The target was human Ubiquitin-like protein 5: MIEVVCNDRLGKKVRVKCNTDDTIGDLKKLIAAQTGTRWNKIVLKKWYTIFKDHVSLGDYEIHDGMNLELYYQ

The starting antibody Fv, numbered sequentially along each chain, was: VH: QVQLVQSGAEVKKPGASVKVSCKASGYTFTDSNINWMRQAPGQGLEWMGWIMVYFGIPTYADKFQGRVTFTLDTSISTAYMELSRLRSDDTAVYYCARDLDINSDEIDYKWGQGTLVTVSS VL: DVVMTQSPLSLPVTLGQPASISCRSSQSVVAELGNIWLHWYLQKPGQSPQLLIYLASKRYWGVPDRFSGSGSGTDFTLKISRVEAEDVGVYYCMQDYHAPDTFGQGTKLEIK

All structures and binding changes described here came from a computational model, and none was measured.

The first variant was heavy-chain W50->Q + heavy-chain N103->S + light-chain W37->Y. W50 lay against target T37 and R38, N103 hydrogen-bonded to target Q73 and the N40 backbone, and W37 contacted target K41 and Q73. The predicted loss was large. The model could not place the antibody reliably, perhaps because the smaller side chains withdrew support across the interface.

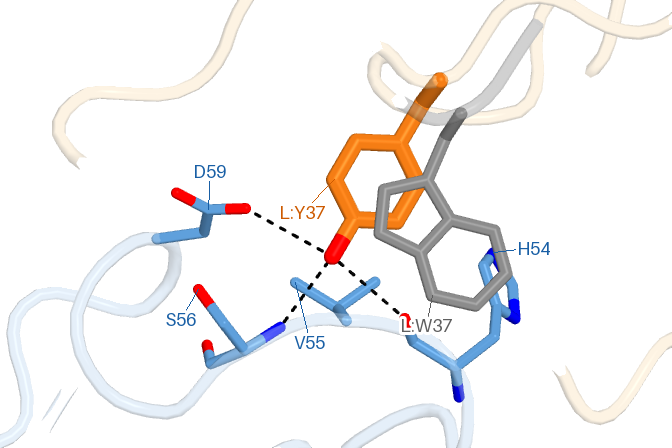
Light-chain W37->Y (old side chain gray, new orange) with target H54, V55, S56 and D59 (blue), the old binder laid onto the new pose. The close-ups each come from a single predicted structure, whose polar contacts are dashed; the description keeps to bonds found in a majority of the models.

Heavy-chain Y109->H + light-chain Y97->F changed peripheral residues: Y109 had no consistent target contact, and Y97 only grazed target K41. The pair was predicted to be neutral and was not kept. The replacements remained peripheral. Elsewhere, heavy-chain D31 lost its bonds to target K29 and W39, possibly offset by new packing around W39.

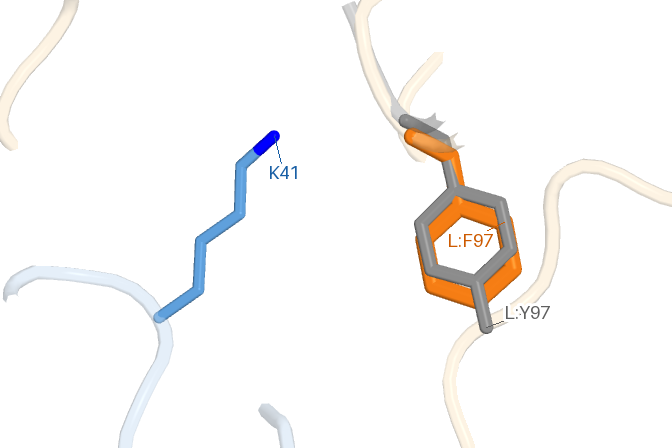
Light-chain Y97->F with target K41.

In heavy-chain N33->D + D99->E, the old asparagine brushed target R38, while the aspartate lay against that arginine and formed a salt bridge. This variant was predicted to bind more tightly and became the parent. E99 preserved both interactions, and D33 lightly touched target W39. Glutamate's longer reach or the added negative charge near R38 may have helped, but neither edit was tested alone.

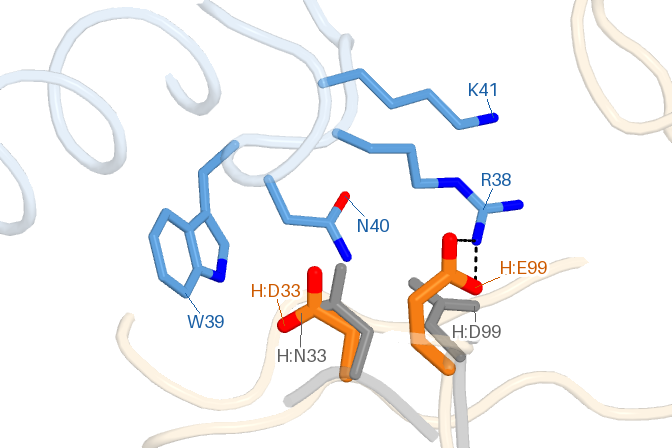
Heavy-chain N33->D + D99->E with target R38, W39, N40 and K41.

Heavy-chain N35->E + light-chain D101->E altered other partners of target R38, which N35 held by a hydrogen bond and D101 by a salt bridge. Predicted binding was about the same, and the parent stayed. Both glutamates formed salt bridges with R38, but heavy-chain E99 stopped packing against it. An arginine already surrounded by acids may have had little to gain from another.

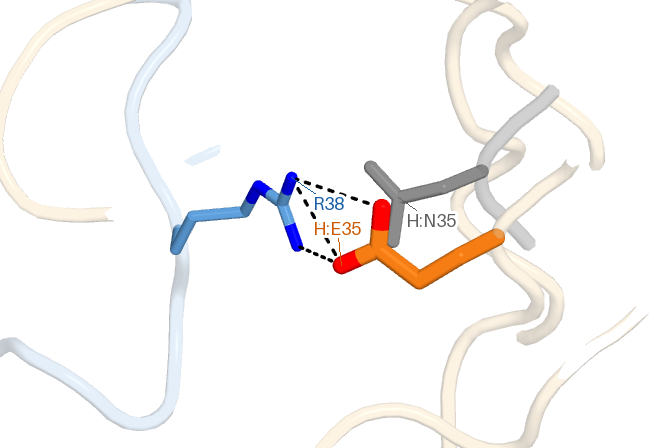
Heavy-chain N35->E with target R38.

Next came heavy-chain D31->W + light-chain L33->T. In the parent, D31 skimmed target K29 and W39, while L33 nestled against target V43, Y71 and Q73. The variant was predicted to bind more weakly and was dropped. W31 spread over target G25, K29, W39 and D53, but T33 retained only Q73, and neighboring light-chain E32 lost contacts with target R9, Y71 and Y72. Uncovering the hydrophobic patch with a short, polar threonine may have cost more than the tryptophan supplied.

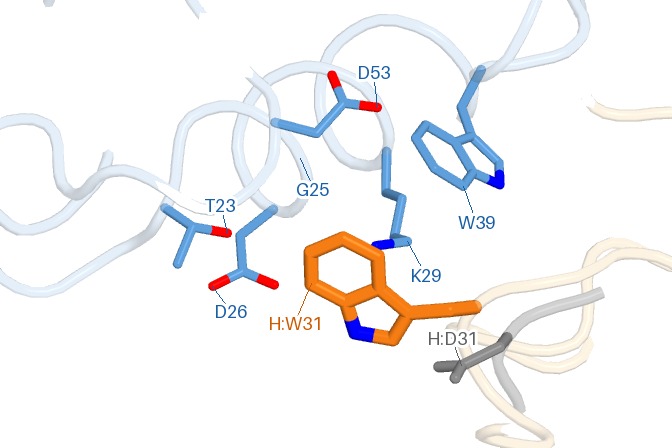
Heavy-chain D31->W with target residues including G25, K29, W39 and D53.

Heavy-chain Y54->E + N103->H replaced a tyrosine resting on target K29 and the asparagine bonded to target N40 and Q73. By the model, this variant was much less likely to bind, so the parent remained. No dependable arrangement emerged to explain why. Although glutamate can pair with lysine, it may have been a poor substitute for a ring covering the lysine's hydrocarbon stem, and histidine may not have fitted asparagine's bonding geometry.

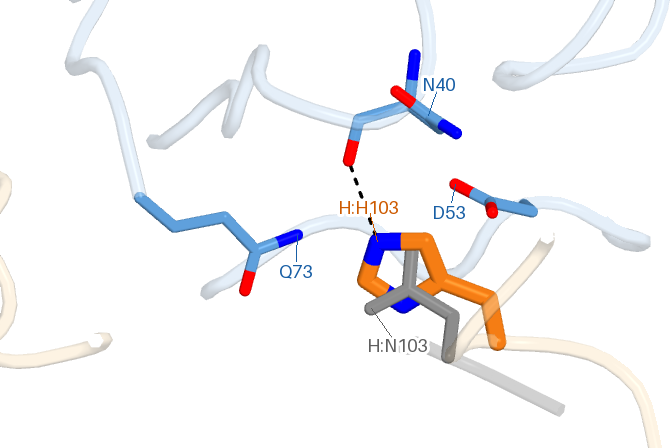
Heavy-chain N103->H with target N40, D53 and Q73.

In heavy-chain S32->D + F55->L, the serine had no lasting target contact, whereas the phenylalanine covered K29, L30 and A33 on a target helix. The edits were predicted to be neutral and were not carried forward. D32 grazed target W39, and L55 packed only against L30. Heavy-chain M52 and Y54 gained packing on target A32 and D26, respectively, which may have compensated for the missing ring.

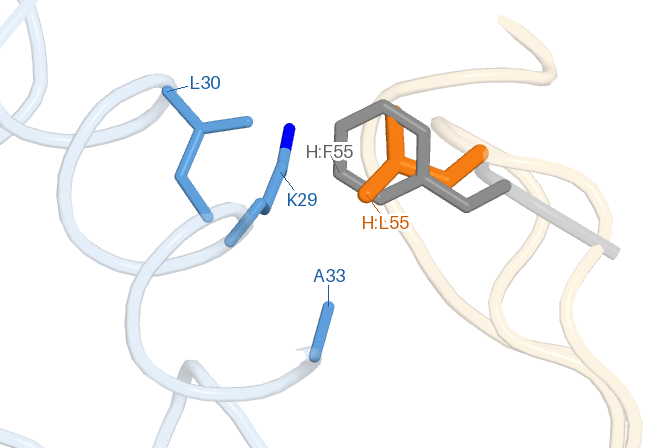
Heavy-chain F55->L with target K29, L30 and A33.

Heavy-chain I102->L + N103->Q made conservative changes where I102 leaned on target Q73 and N103 bonded to Q73 and the target N40 backbone. The result was a predicted loss, leaving the parent in place. L102 scarcely reached Q73, while Q103 turned to target K28, D53 and the I42 backbone. Glutamine's extra methylene probably moved its amide away from the original partners, though the loosened packing at position 102 could also have mattered.

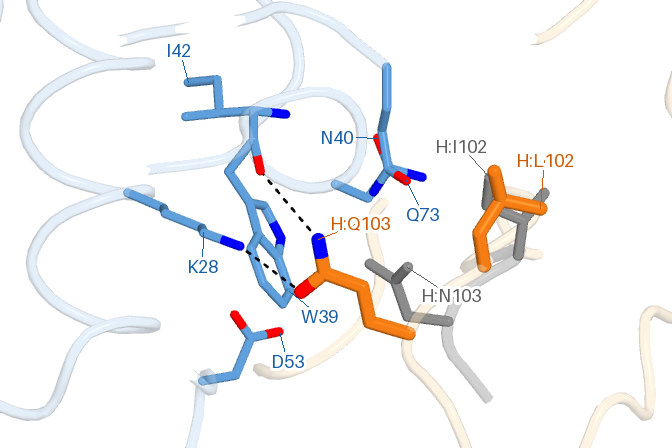
Heavy-chain I102->L + N103->Q with target residues including K28, N40, I42, D53 and Q73.

Heavy-chain M52->E + light-chain L33->K put charges where methionine had touched target K29 and leucine had touched target V43, Y71 and Q73. The pair was predicted to be strongly deleterious and was discarded. The modelled complex was too uncertain to assign new contacts. Burying a charge requires stripping away its water, a cost these largely nonpolar contacts may not have repaid.

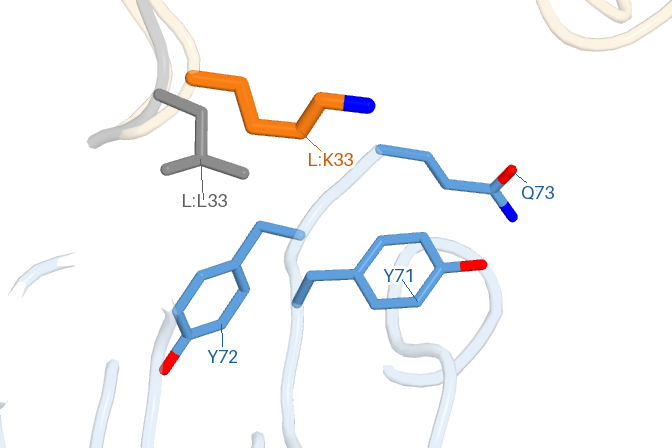
Light-chain L33->K with target Y71, Y72 and Q73, the old binder laid onto the new pose.

Heavy-chain E99->Q + light-chain L33->F changed a salt-bridge partner of target R38 and, again, the leucine on target V43, Y71 and Q73. Weaker binding was predicted, and the parent was retained. Q99 still lay against R38 but offered a hydrogen bond in place of the salt bridge. F33 kept the leucine's partners and added target I50 and a backbone bond to target Y72. The missing charge seemed the likelier cause, although the bulkier ring could not be ruled out.

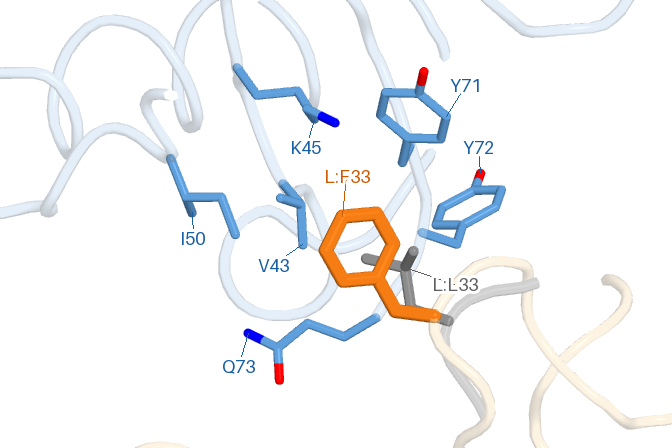
Light-chain L33->F with target residues including V43, I50, Y71, Y72 and Q73.

The next variant combined heavy-chain F55->L + light-chain Y97->N + light-chain A99->I. F55 sat on target K29, L30 and A33, Y97 brushed target K41, and A99 had no regular partner. This brought a predicted gain, and all three edits entered the parent. The new side chains made only glancing contacts: L55 with the same helix, N97 with K41, and I99 with target G36 and R38. Heavy-chain M52 gained packing on target A32, and light-chain E32 a backbone bond to target Y72. A subtle resettling may have helped, but the contacts singled out no edit, and F55->L had also appeared in a neutral variant.

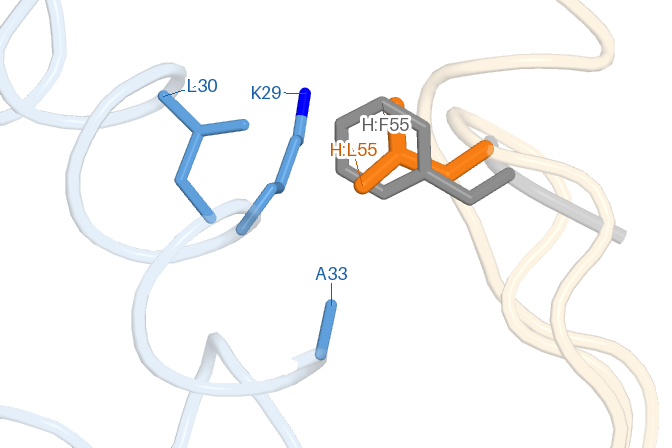
Heavy-chain F55->L beside target K29, L30 and A33.

Heavy-chain S104->L + light-chain H98->Q involved residues without persistent target contacts. The edits were predicted to be beneficial, and this variant became the parent. Neither new residue engaged the target, and light-chain E32 lost its recently gained backbone bond, so the contacts did not explain the improvement.

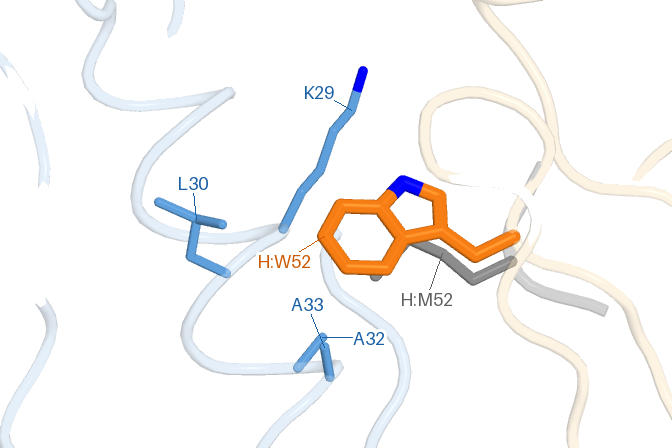
Heavy-chain M52->W with target K29, L30, A32 and A33.

That variant followed another made from the same earlier parent, heavy-chain M52->W + L100->N. M52 had fitted against target K29, A32 and A33, and L100 had bonded through its backbone to target N40. A large loss was predicted, and neither edit was kept. The model found no trustworthy placement. Rigid tryptophan may have been too bulky for the space methionine occupied, or N100 may have disturbed its loop, so the design carrying heavy-chain L104 still had M52 and L100.

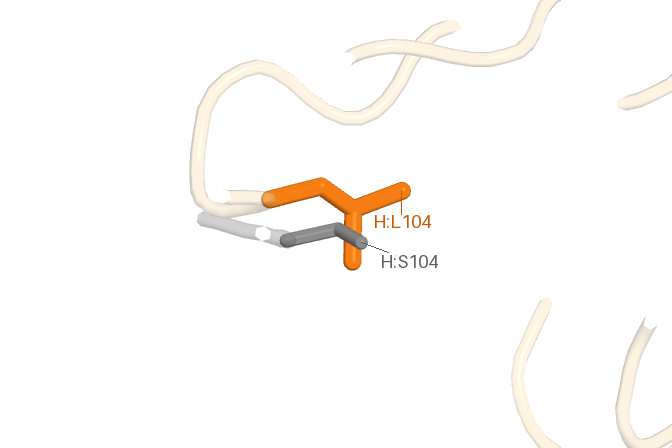
Heavy-chain S104->L, with no target residue close enough to be drawn.

Heavy-chain W50->Q + N103->Y replaced the tryptophan on target T37 and R38 and the asparagine bonded to target N40 and Q73. The variant was predicted to bind far more weakly and was set aside. Q50 traded packing for a hydrogen bond to R38, Y103 traded hydrogen bonds for packing, and heavy-chain E99 lost its salt bridge to R38. The tryptophan may have held that arginine among its acidic partners, although W50->Q was never tested without an N103 edit.

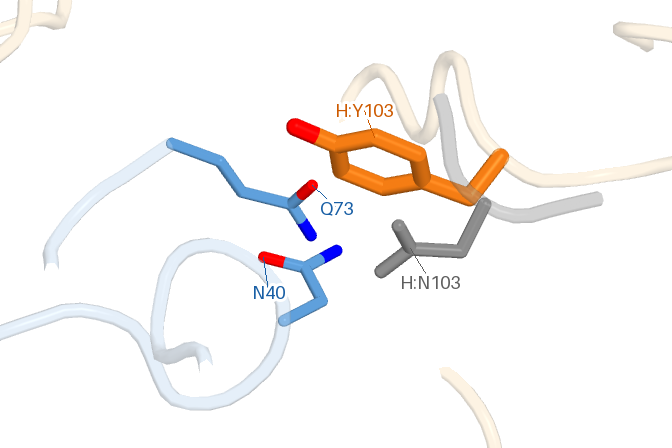
Heavy-chain N103->Y with target N40 and Q73.

The best design carried heavy-chain N33->D + F55->L + D99->E + S104->L and light-chain Y97->N + H98->Q + A99->I. It was predicted to bind far more tightly than the start, with moderate confidence in its modelled interface.

Its sequence was: VH: QVQLVQSGAEVKKPGASVKVSCKASGYTFTDSDINWMRQAPGQGLEWMGWIMVYLGIPTYADKFQGRVTFTLDTSISTAYMELSRLRSDDTAVYYCARELDINLDEIDYKWGQGTLVTVSS VL: DVVMTQSPLSLPVTLGQPASISCRSSQSVVAELGNIWLHWYLQKPGQSPQLLIYLASKRYWGVPDRFSGSGSGTDFTLKISRVEAEDVGVYYCMQDNQIPDTFGQGTKLEIK

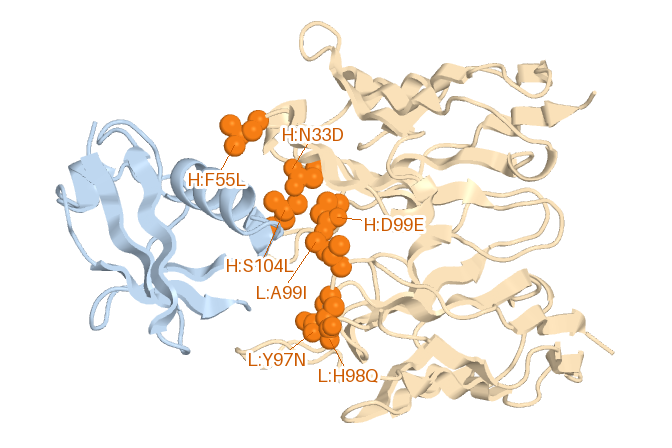
The whole final complex, with the target pale blue, the binder pale orange and the side chains that differ from the start as orange spheres.

The predictions favored a binder that surrounded target R38 with an aromatic face at heavy-chain W50, a hydrogen-bond partner at heavy-chain N35, and acids at heavy-chain E99 and light-chain D101. The target helix bearing K29 suited flexible, nonpolar heavy-chain M52 and aromatic Y54, with leucine sufficient at position 55. Near the target's C-terminus, the model preferred a compact amide at heavy-chain N103 and a hydrophobic leucine at light-chain L33, while light-chain W37 and D96 held target K41.

The changes to avoid, by these predictions, were neutralizing heavy-chain E99, shrinking the interface tryptophans, replacing heavy-chain N103, putting charge at heavy-chain M52 or Y54, enlarging M52, and making light-chain L33 polar. Every variant combined edits, so these preferences for individual positions remained inferences.